# Editing a nanobody against cold shock protein

The starting design was a 124-residue nanobody (VHH) that sat with its CDR2 and CDR3 loops against the strands and neighbouring loops of a cold shock protein. Every structure here was modelled, and every binding outcome was predicted from those models rather than measured.

Target sequence: MATGKVDFFNDTGGYGFIETDDSDEDVFFHMEDIGGPDLEEGQEVEFDIEQAPKGPRATNLERL

Starting nanobody: QVQLQQSGGGLVQAGGSLRLSCAASGRTDGVNSTGWFRQAPGKEREFVGGIHFLRDTITYADSVRGRFTISRDDAKATVYLQMNSLKPEDTAVYYCATSSGYAFSTDPSSFSIWGQGTQVTVSS

Computed backbone of the complex, before any changes:
């Protein structure tokens, strides 16, 4: 379980990036990975990191 | 499944301008970045500039900032490199390349599909 902050969110495209100390790269997320209501840039979040072929991806993403 | 066709390039005097094109065809829906790289004889490929489509950001190497401009035409699936105020030091083979990674990288090893290269020669 990692924590970080939503650094970028494209509402129209349904995706974003999380900045976290638990990964050297920003962690990608898609709206389908969100466990709650809408997120905004700057929102602190808790999540799991999945290493995918395209890079790290957040799963089980929740607001803090 | 994406293919890149480069065009532009050639010989130009110092201070001149050129525009390079990088046209993508095939399956482009997984392309997250396009980068421009160059390689002079006896040197390694170096990053020139690139566009990250997921964040809609453009990044330039310090050596070209203010002289080179990246733009795109989404209808033609083409990325352009406008090169102004050219110097003999800009002489190289220029490559465009694409990446499917989520994050943007300036490392050539992060790019999997490459254009054929085009020679740019800047005479004094």
């Amino acid at each position: 379980m990692a924590t970080g902050k939503v650094d970028f969110f494209n509402d129209t495209g349904g995706y974003g990036f999380i900045e976290t100390d638990d990964s050297d790269e920003d962690v990608f997320f898609h709206m389908e990975d969100i466990g709650g209501p809408d997120l905004e840039e700057g929102q602190e979040v808790e999540f799991d990191i999945e290493q995918a072929p395209k890079g790290p991806r957040a799963t089980n993403l929740e607001r803090l | 499944q994406v293919q890149l066709q480069q065009s532009g390039g050639g010989l130009v005097q110092a201070g001149g301008s050129l525009r390079l094109s990088c046209a993508a065809s095939g399956r482009t829906d997984g392309v997250n970045s396009t980068g421009w790289f160059r390689q002079a004889p006896g040197k390694e490929r170096e990053f020139v500039g690139g566009i990250h489509f997921l964040r809609d950001t453009i990044t330039y190497a310090d050596s070209v900032r203010g002289r080179f401009t990246i733009s795109r035409d989404d209808a033609k699936a083409t990325v352009y490199l406008q090169m102004n105020s050219l110097k003999p030091e800009d002489t190289a083979v220029y490559y465009c390349a694409t990446s499917s990674g989520y994050a943007f990288s300036t490392d050539p090893s992060s790019f999997s599909i490459w254009g054929q290269g085009t020679q740019v020669t800047v005479s004094s």

Residues are numbered sequentially along each chain, not by an antibody scheme. In CDR2, binder R55 formed salt bridges with target D7 and D26 and lay against target F8 and F17. Binder L54 rested on target Y15 and F17, with a backbone hydrogen bond to Y15, and binder H52 also met F17. In CDR3, binder Y102 contacted target F17, F28, K54 and G55, and its backbone hydrogen-bonded to that of K54.

Each candidate was compared with the baseline, meaning the best design up to that point.

## 1. S112->G

The CDR3 edit S112->G was predicted to be neutral and was not kept. Neither serine nor glycine made a lasting contact with the target, so removing the side chain appeared to cost the interface nothing.

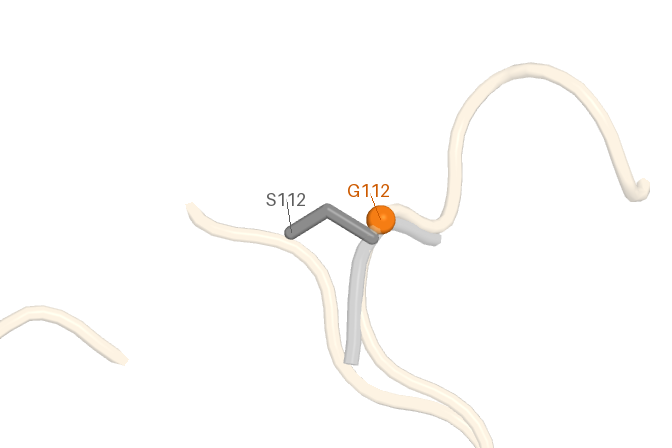
S112->G, with no target residue near enough to draw; close-ups show the old side chain in gray, the new one in orange and target residues in blue. In every panel, a dashed line is a polar contact in that particular model; only those that persist from model to model count as bonds in the text.

## 2. R55->Y

With R55->Y in CDR2, the candidate was a far poorer predicted binder than the baseline. Tyrosine might seem suited to the aromatic target residues F8 and F17, but it cannot reproduce arginine's salt bridges to D7 and D26. That loss was a likely cause, although the variant could not be placed reliably and its own contacts remained unknown.

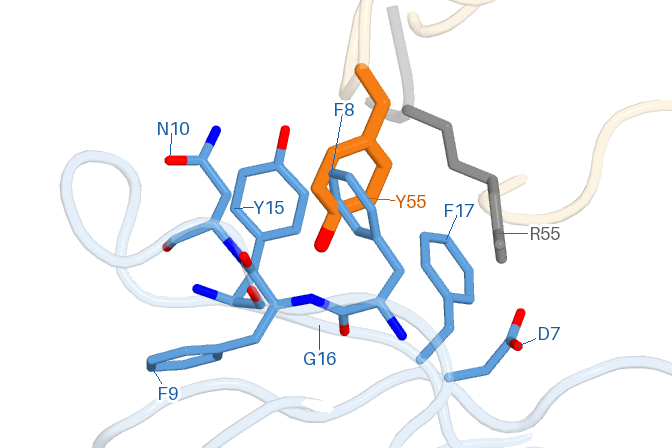
R55->Y laid onto the earlier design's pose, with target residues including D7, F8, Y15 and F17.

## 3. S100->A

Making S100->A in CDR3 left the ranking about where it was, and the baseline stood. Both serine and alanine only grazed target K54, which suggested that the hydroxyl contributed little.

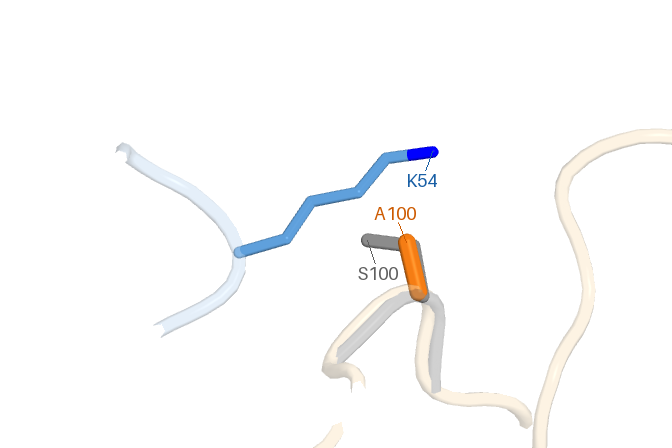
S100->A beside target K54.

## 4. R55->E

The charge reversal R55->E underperformed in silico. Glutamate put a negative charge at a position that had paired with the acidic target residues D7 and D26, so repulsion plausibly replaced attraction. The modelled placement was too uncertain to assign new contacts.

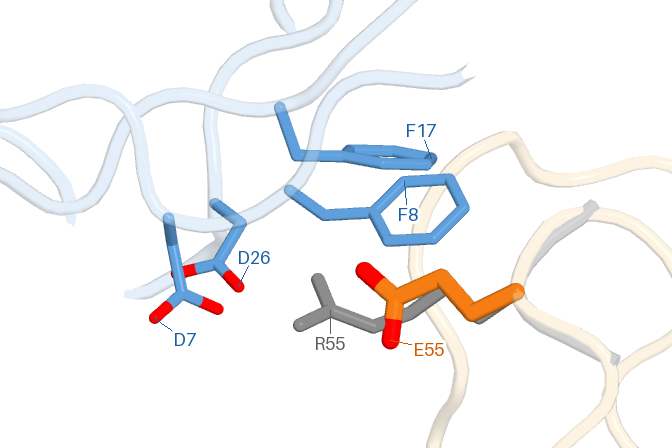
R55->E with target D7, F8, F17 and D26.

## 5. R55->I

The candidate carrying R55->I ranked lower than the baseline. Isoleucine offers a hydrophobic surface that could in principle meet target F8 and F17, but it lacks the length and charge with which arginine reached D7 and D26. No dependable binding arrangement emerged, so this reading rested on the old contacts alone.

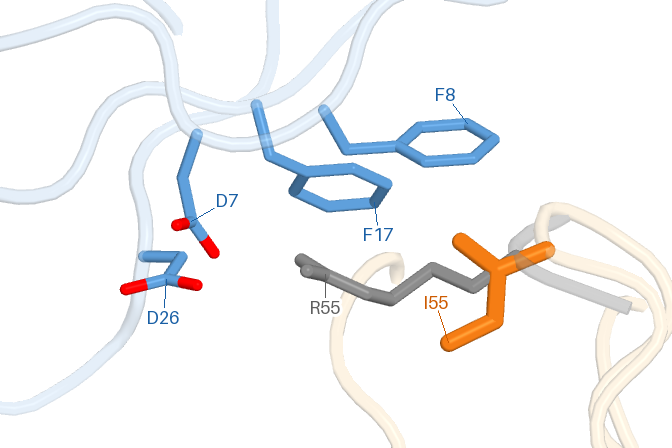
R55->I near target D7, F8, F17 and D26.

## 6. G101->L

In CDR3, G101->L came out ahead in the prediction and became part of the baseline. Glycine had scarcely reached target K54, whereas leucine settled against it. Lysine carries a stretch of hydrocarbon below its charged tip, and covering some of that surface with a nonpolar side chain may have supplied the gain.

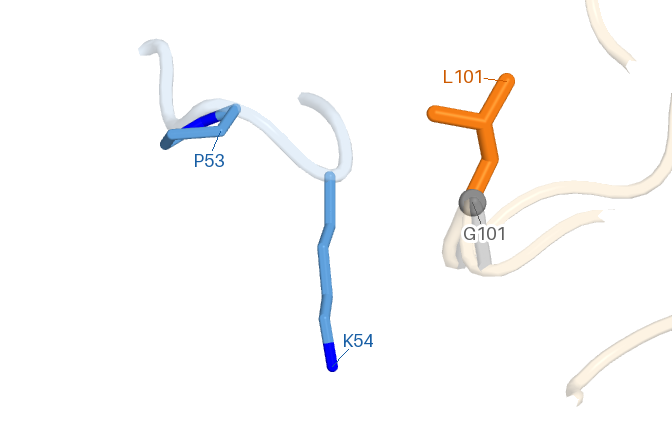
G101->L with target P53 and K54.

## 7. L54->Y

The CDR2 edit L54->Y was predicted to be deleterious. Tyrosine kept the backbone hydrogen bond to target Y15 and the contacts with Y15 and F17, and it also reached F28. These contacts did not account for the decline; the larger, flatter side chain may have fitted the aromatic patch less comfortably than leucine.

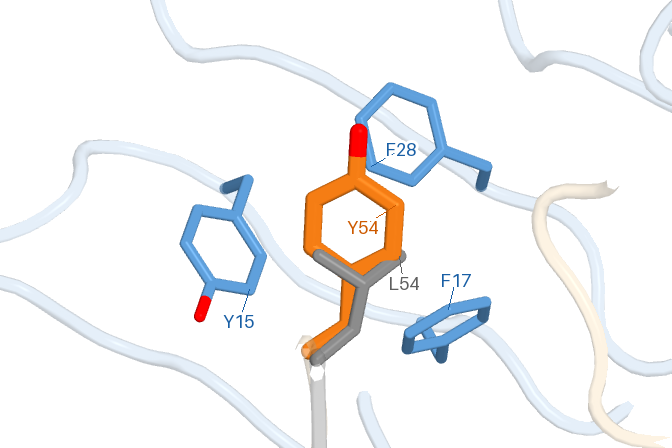
L54->Y among target Y15, F17 and F28.

## 8. L54->F

L54->F gave a poorer predicted binder, so leucine stayed. Like tyrosine, phenylalanine preserved the interactions with target Y15 and F17 and added F28. Because both rings fell behind, the tyrosine hydroxyl was unlikely to be the main problem, and ring shape or bulk was the more plausible cause.

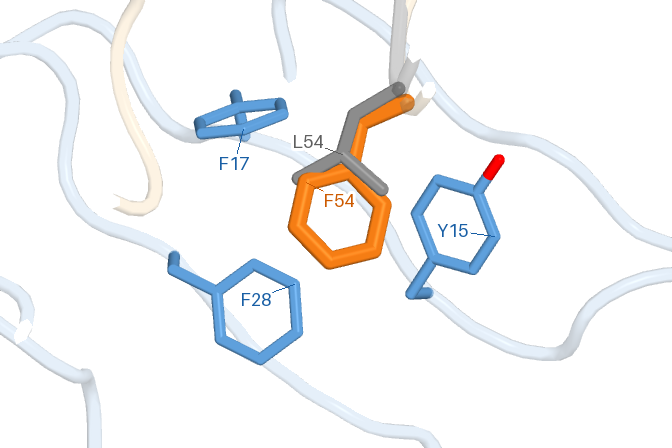
L54->F with target Y15, F17 and F28.

## 9. S100->D

With S100->D, the candidate ranked level with the baseline and was set aside. Aspartate made fuller contact with target K54 than serine had, but no salt bridge appeared. Placing an acid near this lysine was not enough to improve the prediction.

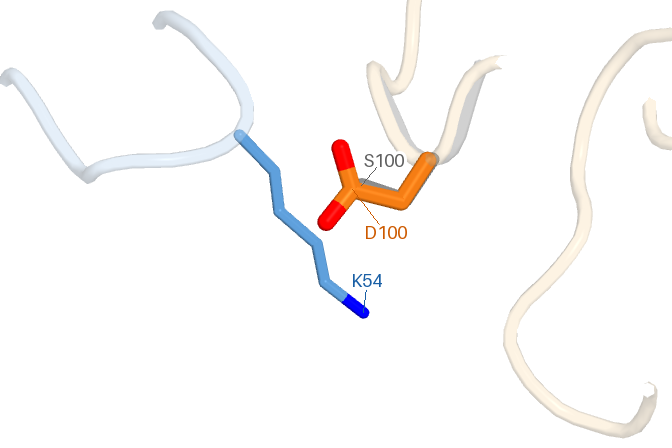
S100->D next to target K54.

## 10. A103->N

The CDR3 edit A103->N outperformed the baseline in silico and was carried forward alongside G101->L. Alanine had only brushed target F17 and E25. Asparagine lay against E25 and formed a hydrogen bond to the backbone of target D26. Its neutral amide probably suited this acidic loop because it could bond to the main chain without bringing another negative charge.

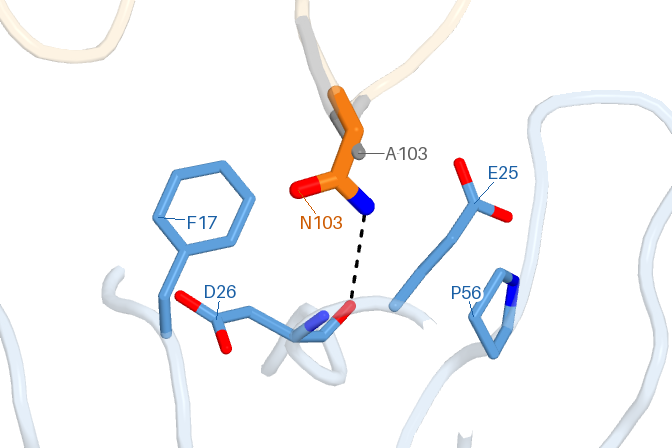
A103->N with target F17, E25, D26 and P56.

## 11. F53->L

F53->L in CDR2 made no appreciable difference to the prediction, and phenylalanine was retained. Either side chain had only glancing contact with target Y15, consistent with a position at the margin of the interface.

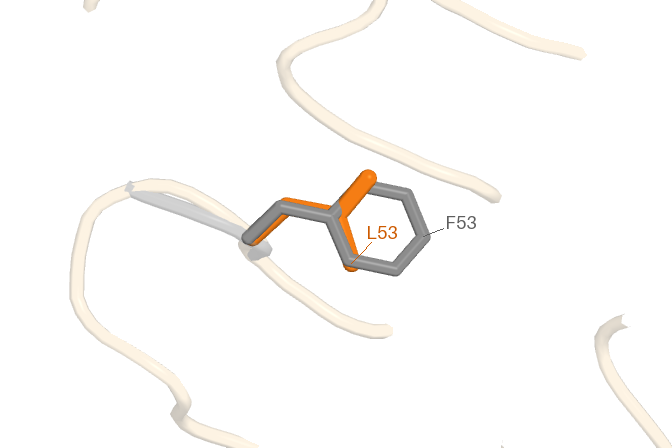
F53->L, with no target residue close enough to be drawn.

## 12. R55->H

The R55->H candidate came out behind in the prediction. Histidine still rested against target F8 and F17, but the salt bridges to D7 and D26 were gone. It is shorter than arginine and mostly uncharged at neutral pH. Together with the tyrosine, glutamate and isoleucine results, this suggested that position 55 needed a long, positively charged side chain as well as contact with the rings.

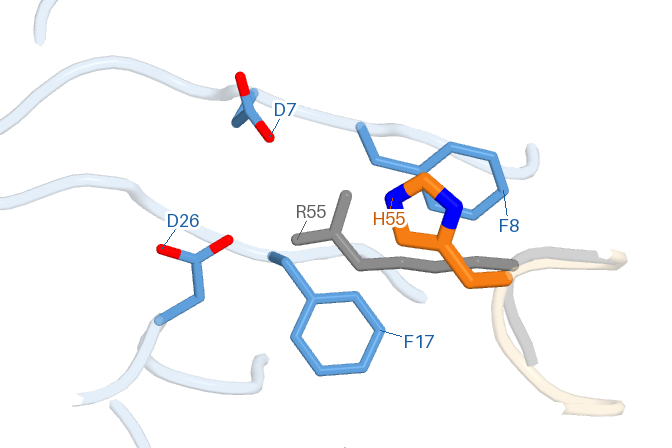
R55->H alongside target D7, F8, F17 and D26.

## 13. Y102->L

Y102->L in CDR3 ranked lower and was not adopted. In this baseline, tyrosine lay against target F28, K54, G55 and R57, a somewhat different set from the one it met at the start. Leucine held on to F28, K54 and R57, as well as the backbone hydrogen bond with K54, but lost G55. The broad ring probably spanned the strand and loop surfaces more fully.

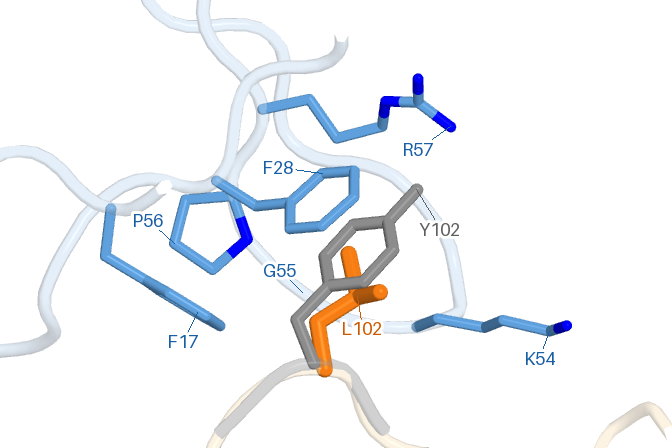
Y102->L with target F17, F28, K54, G55, P56 and R57.

## 14. H52->W

The prediction for H52->W in CDR2 was essentially unchanged, so histidine remained. By this stage histidine only skimmed target F17, and tryptophan restored closer contact. The contacts did not explain why this brought no benefit.

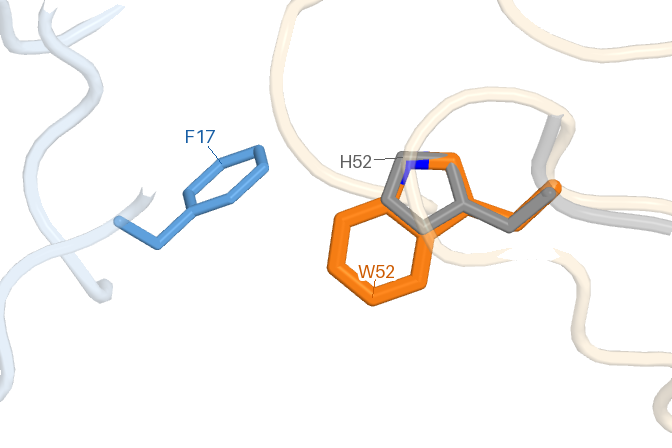
H52->W beside target F17.

## 15. L101->F

L101->F performed on a par with the baseline in silico, and leucine was kept. Both side chains leaned on target K54. This fitted the idea that the earlier gain over glycine came from nonpolar cover for the lysine, which either residue could provide.

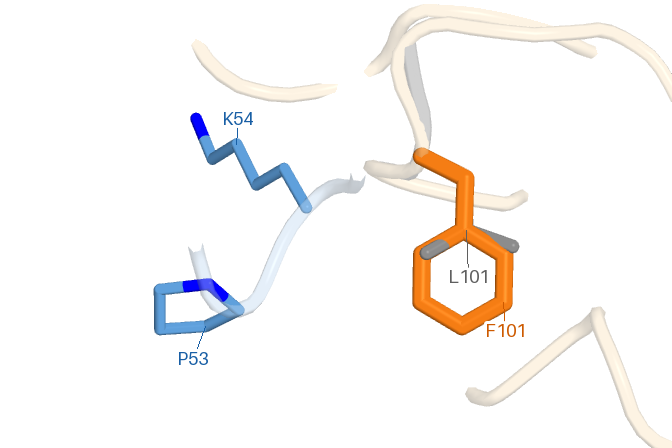
L101->F near target P53 and K54.

## 16. L54->V

Shortening the side chain with L54->V produced a poorer predicted binder. Valine retained the backbone hydrogen bond to target Y15 and still met Y15 and F17, so no lost contact explained the result. With a smaller residue and two larger ones all behind, leucine's particular reach and shape seemed to matter.

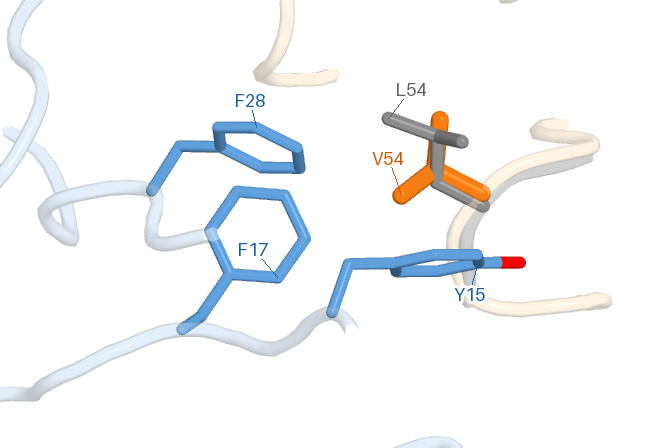
L54->V among target Y15, F17 and F28.

## The resulting design

The best design was candidate 10, which combined G101->L and A103->N. It ranked far higher than the starting nanobody, and its interface was predicted with moderate confidence.

Final nanobody: QVQLQQSGGGLVQAGGSLRLSCAASGRTDGVNSTGWFRQAPGKEREFVGGIHFLRDTITYADSVRGRFTISRDDAKATVYLQMNSLKPEDTAVYYCATSSLYNFSTDPSSFSIWGQGTQVTVSS

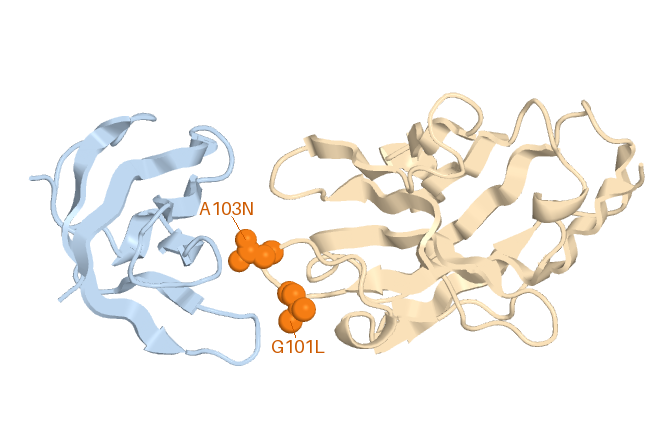
The whole final complex, with the target in pale blue, the binder in pale orange and the side chains that differ from the start as orange spheres.

## What this target wants from a binder

In CDR2, the predictions favored arginine at binder position 55, where it paired with target D7 and D26 while lying against F8 and F17. They favored leucine at binder position 54, against target Y15 and F17.

In CDR3, they favored a sizeable nonpolar side chain, leucine or phenylalanine, at binder position 101 against target K54. Tyrosine was preferred at 102, spanning target F28, K54, G55 and R57. Asparagine was preferred at 103, meeting target E25 and hydrogen-bonding to the D26 backbone.

The predictions argued against giving up the long, positive side chain at binder position 55, putting an aromatic ring or valine at 54, and trading the ring at 102 for leucine. The edits tried at binder positions 52, 53, 100 and 112 made little difference. Extra contact alone was an unreliable guide: the predicted gains came where a very small residue at the interface gave way to one whose chemistry matched the adjacent target surface.